Side-chain choices in a minibinder for a bacterial XRE family transcriptional regulator

A phenylalanine on one of the target's helices was the landmark of this binding site, its ring lying among hydrophobic side chains, with polar groups and loop backbone toward the edges. The target was a bacterial transcriptional regulator of the XRE family, and the binder was a helical miniprotein of 92 residues.

Target sequence: MAAHPRTYSRATREALVLMGGKIRLARKQRKMSEADLAARIGIARSTLQLIEKGSPKAEIGLVFEAAHLVGIPLFVAEPSTLAAQIARIEDQLALLPHSIRRPRTEVKDDF

Starting binder: HHVDEETEAELESLLAGGDDEDDGQDVFIAVAAMAPVGYSDRLLRRLAERIRRSKDPELLAMYAAFVANILGNRPLAERLMRLLAEIRREAQ

Structure prediction before any mutation:
Amino acid sequence: MAAHPRTYSRATREALVLMGGKIRLARKQRKMSEADLAARIGIARSTLQLIEKGSPKAEIGLVFEAAHLVGIPLFVAEPSTLAAQIARIEDQLALLPHSIRRPRTEVKDDF
Amino acid sequence: HHVDEETEAELESLLAGGDDEDDGQDVFIAVAAMAPVGYSDRLLRRLAERIRRSKDPELLAMYAAFVANILGNRPLAERLMRLLAEIRREAQ
């Protein structure tokens, strides 16, 4: 708490949400439930939900494990420009339903 | 192009804190904020200094590079991988 501000700027908060959203998208594309991924990491389901929502309190190692397990490559051999990657993400999101496989628990969860 | 003044001041203060107990949360937040928009040379230097004084600089540099890569900033990810290589050479 003393080393981390209670509230971060909008730009910082939005960047964290983007990070969590990329993990959530990849998990859903692999058809993994929150429970499945949380079990693979060895964390509570609620901890994974915080990671996917972009919590600034998420530990960087757990974010790394979550991303790795859902198949996000650590070092892309051809990581095109940032603009190209953003466009690809936006295209993929536009093709998916508003929520993929409405999880029975996620529908009612809030943080 | 880089983060706005408010965010840069926020990140500079965060990275100056140097807290062994937070497992690199400050680094995570800083890289996540820097990657989508860009960063100044000064901010990158502060990030590198913070990584070097952490409990496990090699691991934290690797995690930082990974966060930058997930967010699509390959130049930042490559810069952090070069930092990792420097840290490894210094440890030999």
């Amino acid at each position: 708490m003393a080393a981390h501000p209670r509230t971060y700027s909008r730009a910082t908060r939005e960047a964290l949400v983007l990070m969590g959203g990329k993990i959530r998208l990849a998990r859903k594309q692999r058809k993994m439930s929150e429970a499945d991924l949380a079990a693979r990491i060895g964390i509570a389901r609620s901890t994974l939900q915080l990671i996917e929502k972009g919590s600034p309190k998420a530990e960087i190692g757990l974010v790394f494990e979550a991303a790795h397990l859902v198949g996000i490559p650590l070092f892309v051999a051809e990581p095109s420009t940032l603009a190209a990657q953003i466009a690809r993400i936006e295209d993929q999101l536009a093709l998916l339903p508003h929520s993929i496989r409405r999880p029975r628990t996620e529908v009612k969860d809030d943080f | 192009h880089h983060v706005d003044e408010e965010t840069e001041a926020e990140l500079e203060s965060l990275l100056a804190g140097g807290d062994d107990e937070d497992d690199g949360q400050d680094v995570f937040i800083a890289v996540a904020a820097m990657a989508p928009v860009g960063y100044s040379d000064r901010l990158l230097r502060r990030l590198a200094e913070r990584i070097r004084r952490s409990k496990d600089p090699e691991l934290l540099a690797m995690y930082a590079a990974f966060v930058a890569n997930i967010l699509g900033n390959r130049p930042l990810a490559e810069r952090l991988m070069r930092l990792l290589a420097e840290i490894r050479r210094e440890a030999q």

At the start, that phenylalanine, target Phe64, lay against Tyr63 and Phe66 of binder helix 4. Binder helix 2 covered target Leu16 and Met19, while helix 1 hydrogen-bonded to target Ser9 and Thr12. All structures and binding outcomes here were computed, and none was measured. Each design was compared with its parent, the best design up to that point.

Introducing Ala32Val and Phe66Tyr into the binder raised its predicted affinity. Ala32 had touched target Leu16, and the larger valine reached Ala15 as well. Tyr66 kept the old ring's contacts with target Phe64, Ala67 and Leu74, added His68, and hydrogen-bonded to the backbone of Ile72. Fuller packing and a hydroxyl with a backbone partner could both have helped, though this design did not separate them. Both were carried forward.

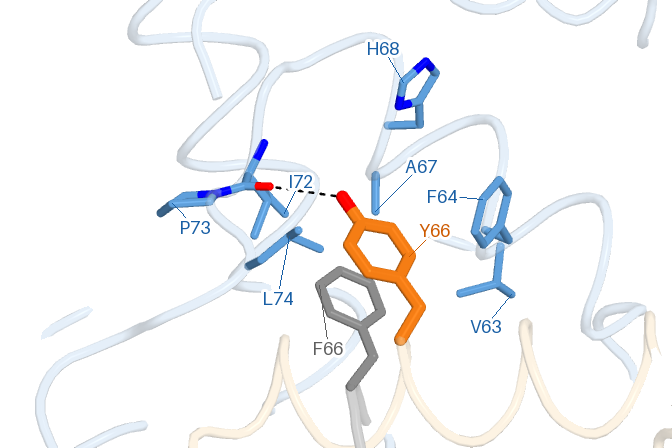
Phe66Tyr, with the old side chain in gray, the new one in orange, and target residues including Phe64, His68 and Ile72 in blue. In every panel, a dashed line is a polar contact in that particular model; the text counts only contacts that most of the models share.

With Asp26Leu and Val32Leu, the next design was predicted to fall far behind the parent. Binder Asp26 had rested against target His4, and Val32 against Ala15 and Leu16. The variant could not be placed reliably on the target, so there were no new contacts to read. Leucine may have been too long for the space at position 32.

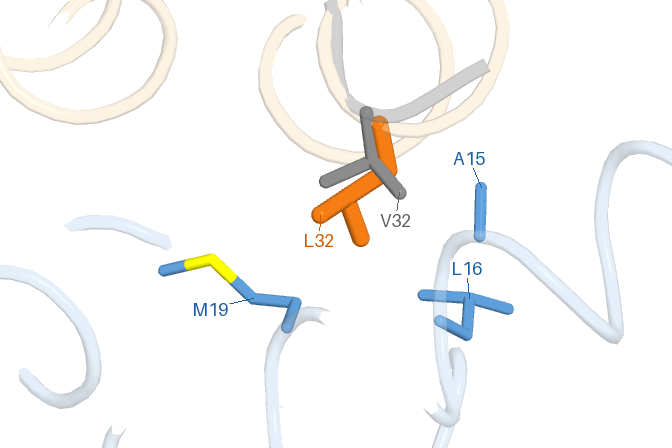
Val32Leu, laid onto the parent's pose beside target Ala15, Leu16 and Met19.

The computed result for Val3Met, Val32Arg and Ala33Tyr was much weaker binding. Binder Val3 had no lasting contact, but Val32 and Ala33 sat close against the target helix bearing Thr12, Ala15 and Leu16. No convincing complex emerged, plausibly because a long charged chain and a bulky ring could not fit between the helices.

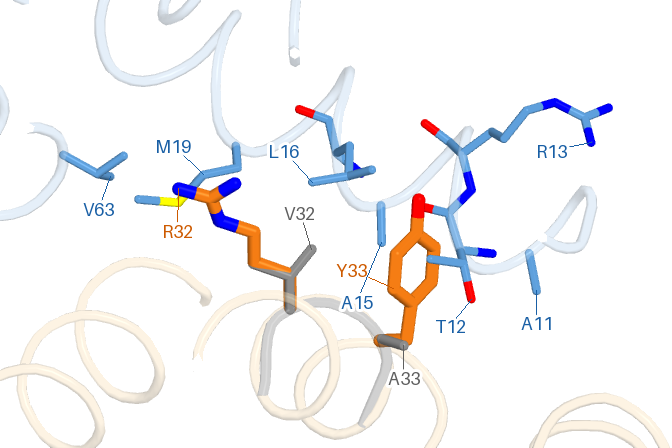
Ala33Tyr and Val32Arg, overlaid on the parent's pose near target Thr12, Ala15 and Leu16.

Bearing Ala33Val, Pro36Ala and Ala77Gln, the binder was predicted to bind much more strongly. Val33 stayed on target Thr12, Ala36 settled against Ala15 where proline had only grazed it, and Gln77 brushed Phe75 and Val76 where alanine had made no stable contact. The binder shifted, bringing its Phe28 and Val67 onto target Phe64 while helix 1 gave up some contacts. Removing a proline may have let helix 2 seat better, but no substitution was tested alone. This design became the parent.

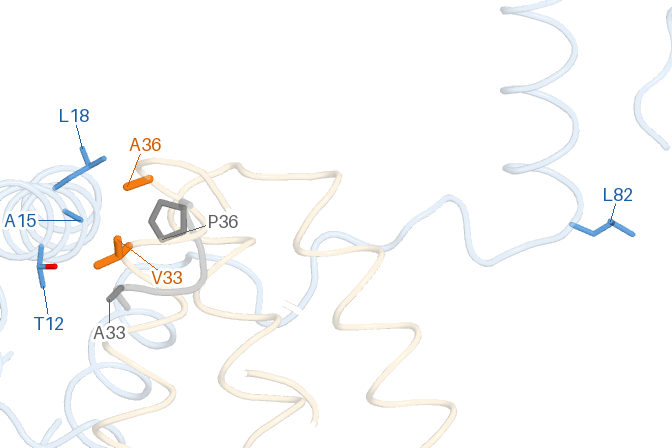
Ala33Val and Pro36Ala, with target Thr12, Ala15 and Leu18.

Introducing Glu10Trp, Tyr63Phe and Asn69Tyr sharply lowered the predicted affinity. Binder Glu10 had hydrogen-bonded to target Ser9 and Thr12, Tyr63 had lain against Phe64, and Asn69 had bonded to the backbone of Pro73. The variant had no dependable binding arrangement, perhaps because large rings had replaced polar side chains that already had partners.

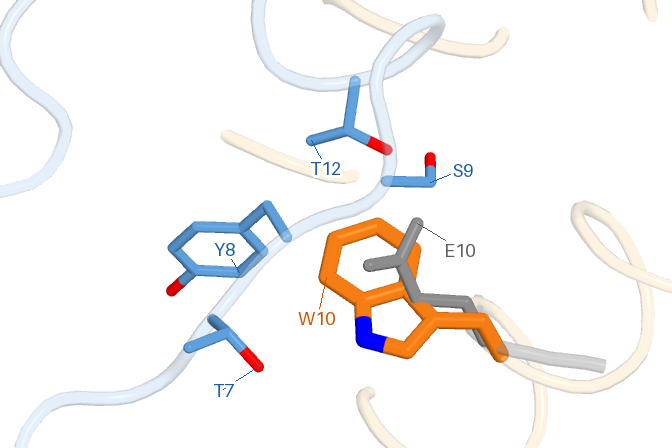
Glu10Trp, placed on the parent's pose beside target Tyr8, Ser9 and Thr12.

A design with Glu10Thr, Gln25Pro and Ile70Val was expected to trail the parent by a wide margin. Its position on the target was uncertain. Besides shortening binder Glu10, it removed the Gln25 side chain, which had bonded to the backbone of target Pro56, and trimmed Ile70, which had touched target Met19, Lys22 and Ile72. Any of these could have been costly.

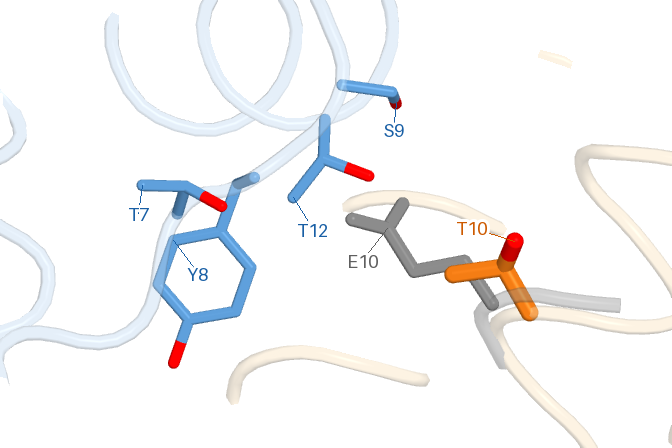
Glu10Thr, superimposed on the parent's pose near target Tyr8, Ser9 and Thr12.

For Val3Leu alone, the calculation gave tighter binding. Neither side chain at this binder loop position made lasting contact with the target, so direct contacts did not explain the gain. Nearby, binder Glu6 and Thr7 regained target Ser9, and Thr7 also met Ala11, which suggested an indirect effect on helix 1. Leu3 was kept in the new parent.

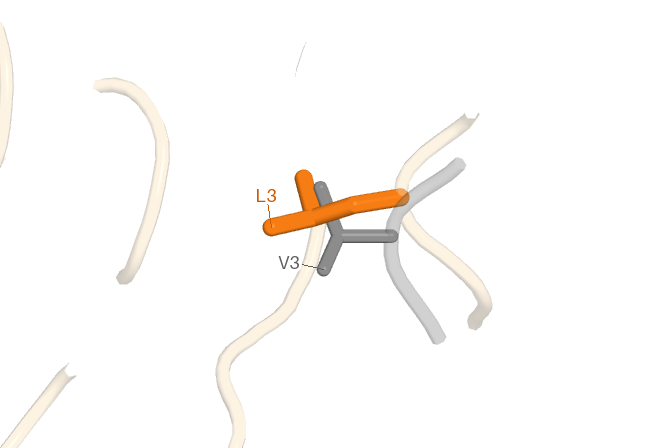
Val3Leu, with the old binder laid onto the new pose and no target residue close enough to draw.

Carrying Val32Ala and Tyr66Trp, the binder was modelled as binding far less strongly. Val32 had by now been touching target Ala15, Leu16 and Met19, whereas alanine scarcely reached Ala15 and Leu16. Trp66 stayed against target Phe64 but traded tyrosine's hydrogen bonds to the backbone of His68 and Ile72 for bonding to that of Pro73. Both binder helices thus appeared to fit less well.

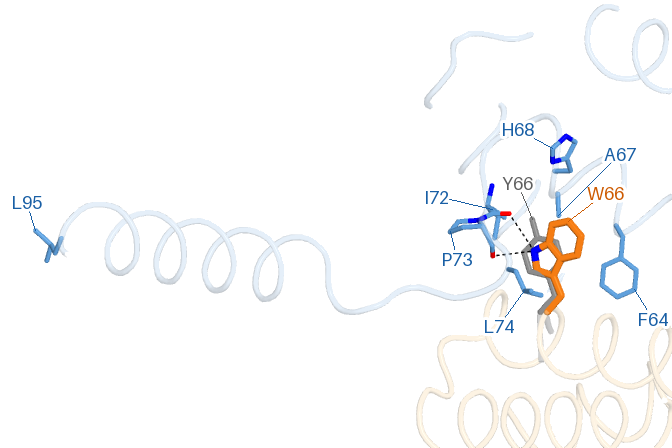
Tyr66Trp, with target residues including Phe64, His68, Pro73 and Leu74.

Introducing Glu10Thr by itself greatly lowered the predicted affinity. Threonine still bonded to the backbone of target Ser9 and touched Thr12, but it lost the hydrogen bonds to their side chains and the packing against Tyr8, and the binder shifted. Being polar was evidently not enough, and the site seemed to prefer a carboxylate able to accept several hydrogen bonds.

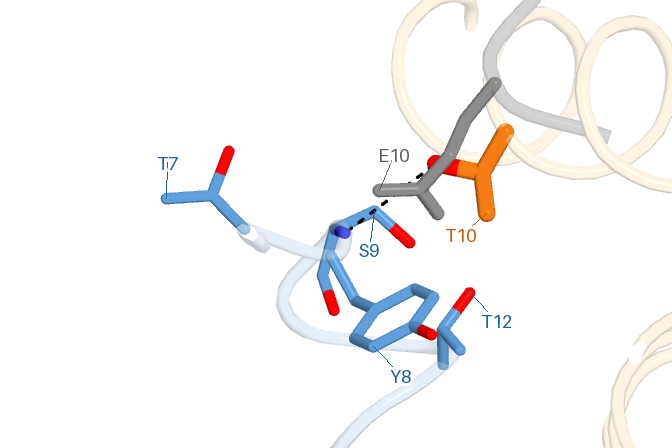
Glu10Thr, with target Thr7, Tyr8, Ser9 and Thr12.

The design combining Ile29Met, Tyr63Trp and Ile70Tyr was predicted to come out far behind the parent. Binder Ile29 had met target Tyr8, Tyr63 had covered Ile60 and Phe64, and Ile70 had nestled among Met19, Lys22 and Ile72. No trustworthy pose was found, so crowding by the larger rings remained only a plausible explanation.

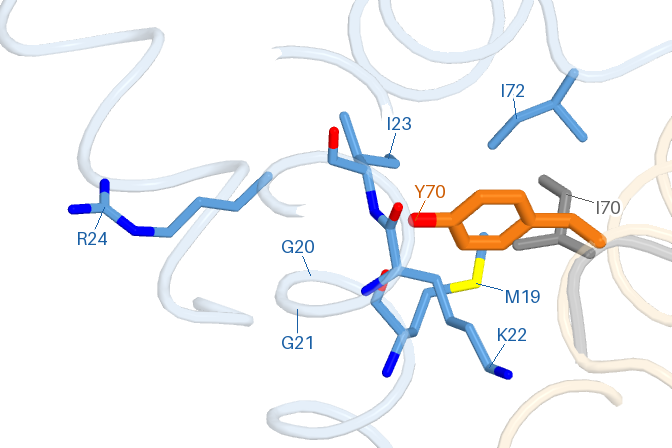
Ile70Tyr, laid onto the parent's pose among target Met19, Lys22 and Ile72.

Computed for Tyr66Trp alone, binding was weaker. The indole kept most of tyrosine's packing, but the binder moved, and backbone hydrogen bonding again switched from target His68 and Ile72 to Pro73. Tyrosine's hydroxyl probably suited this backbone better than the indole NH did. The loss was smaller than when Val32Ala had accompanied it, which implied that binder Val32 made a contribution of its own.

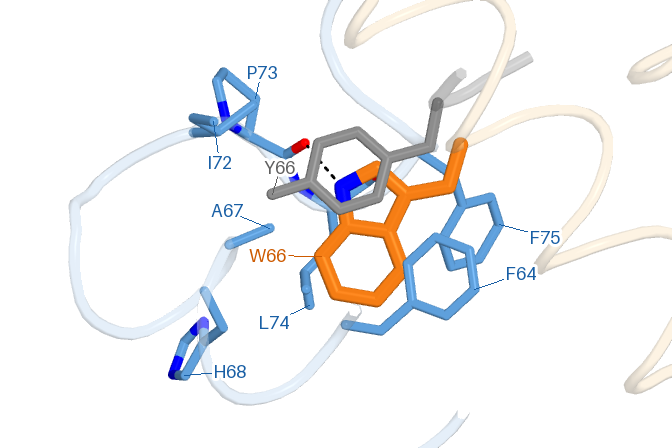
Tyr66Trp, beside target Phe64, Ala67, His68, Ile72 and Pro73.

Bearing Met81Ile, the binder was predicted to bind with about the same strength. Both side chains, on helix 5, lay against target Phe75, so either hydrophobic shape seemed adequate. Elsewhere, binder Asn69 gained target Val76, while binder Gln25 and Tyr63 lost Ala58 and Ile60, respectively. The parent kept its methionine.

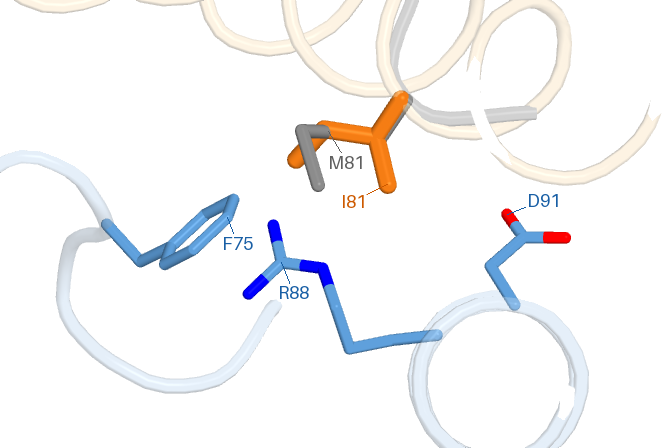
Met81Ile, with the old binder laid onto the new pose near target Phe75, Arg88 and Asp91.

Introducing Gln25His and Ala36Leu lowered the expected affinity steeply. Binder Gln25 had hydrogen-bonded to the backbone of target Pro56 and Ala58, and Ala36 had fitted against Ala15. The variant's placement was unreliable. Histidine may have lacked glutamine's reach, or leucine may have pushed the helices apart.

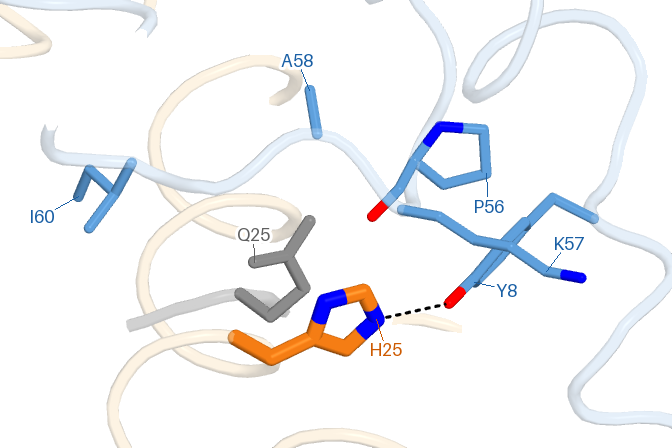
Gln25His, with target Tyr8, Pro56, Lys57, Ala58 and Ile60.

With Gln25Phe and Tyr66Phe, the design was predicted to lag far behind the parent. Binder Phe25 lay against target Tyr8 and Ile60 instead of bonding to the loop backbone. Phe66 kept tyrosine's packing partners but lost its hydrogen bonds, and the pose shifted. Hydrophobic contact apparently could not replace these polar anchors, although the cost could not be divided between the positions.

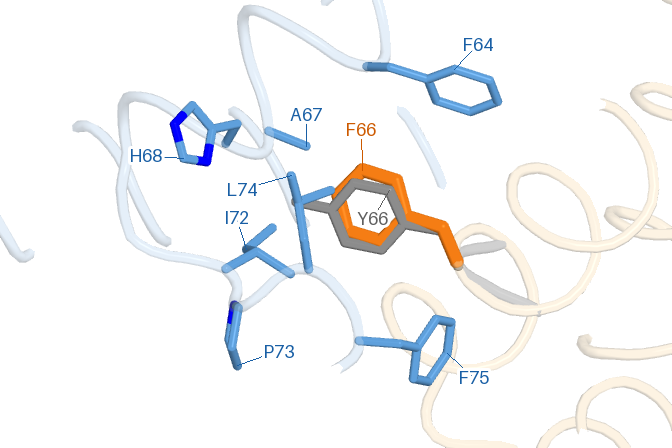
Tyr66Phe, with the old binder overlaid on the new pose beside target Phe64, His68 and Ile72.

The calculation for Glu10Asp, Tyr66Trp and Arg74Pro gave weaker binding. Binder Asp10 preserved glutamate's contacts with target Tyr8, Ser9 and Thr12. Trp66 again bonded to the backbone of target Pro73 in place of His68 and Ile72, and Pro74 lost arginine's contact with Val76. Since Tyr66Trp alone had fared similarly, aspartate seemed easier to tolerate at position 10 than threonine, though it was never tried separately.

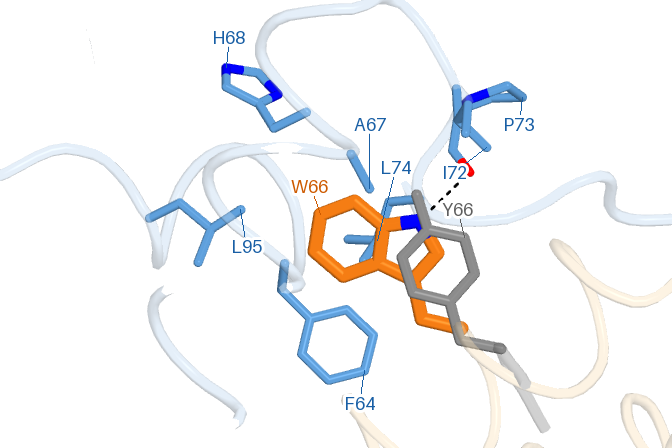
Tyr66Trp, shown with target Phe64, His68, Ile72, Pro73 and Leu74.

Carrying Val33Phe, Ala85Ser and Arg88Asn, the binder was expected to bind much less strongly. Phe33 spread from valine's partner, target Thr12, onto Ala11 and Ala15, but the binder shifted, and its Glu6, Thr7 and Tyr63 lost contacts. Binder positions 85 and 88 had no stable target contact before or after. The ring may have acted as a wedge, though an effect from helix 5 could not be excluded.

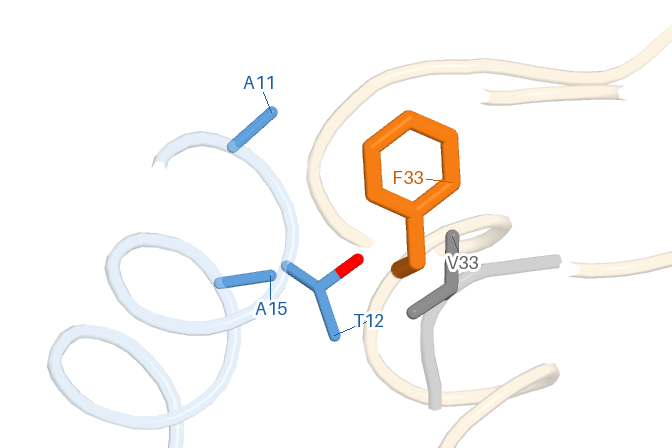
Val33Phe, with target Ala11, Thr12 and Ala15.

The best design overall carried Val3Leu, Ala32Val, Ala33Val, Pro36Ala, Phe66Tyr and Ala77Gln, and was predicted to bind far better than the starting binder.

Final binder: HHLDEETEAELESLLAGGDDEDDGQDVFIAVVVMAAVGYSDRLLRRLAERIRRSKDPELLAMYAAYVANILGNRPLQERLMRLLAEIRREAQ

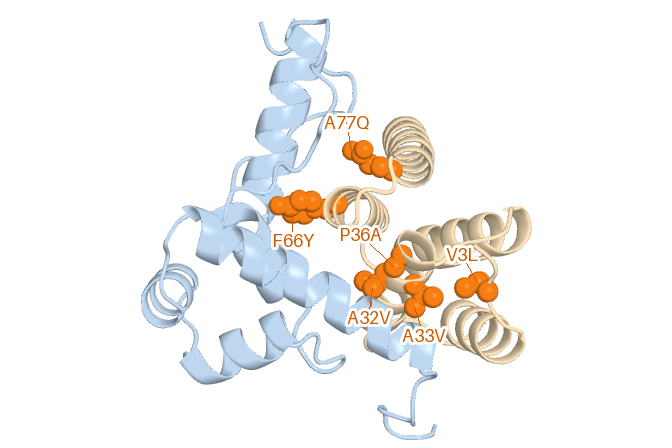
The whole final complex, with the target in pale blue, the binder in pale orange, and side chains that differ from the start as orange spheres.

The predictions favored a closely fitted hydrophobic center, with binder Phe28, Tyr63, Val67, Ile70 and Leu71 covering the patch around target Met19 and Phe64. Where binder helix 2 met the target helix, they favored compact side chains: valine at 32 and 33, and alanine at 36. Binder position 81 accepted methionine or isoleucine, and leucine at 3 helped without steadily touching the target.

Around that center, the predictions favored specific hydrogen bonds: a carboxylate at binder position 10 for target Ser9 and Thr12, glutamine at 25 for the backbone of Pro56 and Ala58, and tyrosine at 66 for the backbone of His68 and Ile72. They argued directly against threonine at 10 and tryptophan at 66. Less directly, through combined substitutions, they also argued against adding bulk at 32, 33 or 36 and against trading the polar anchors for more hydrophobic surface.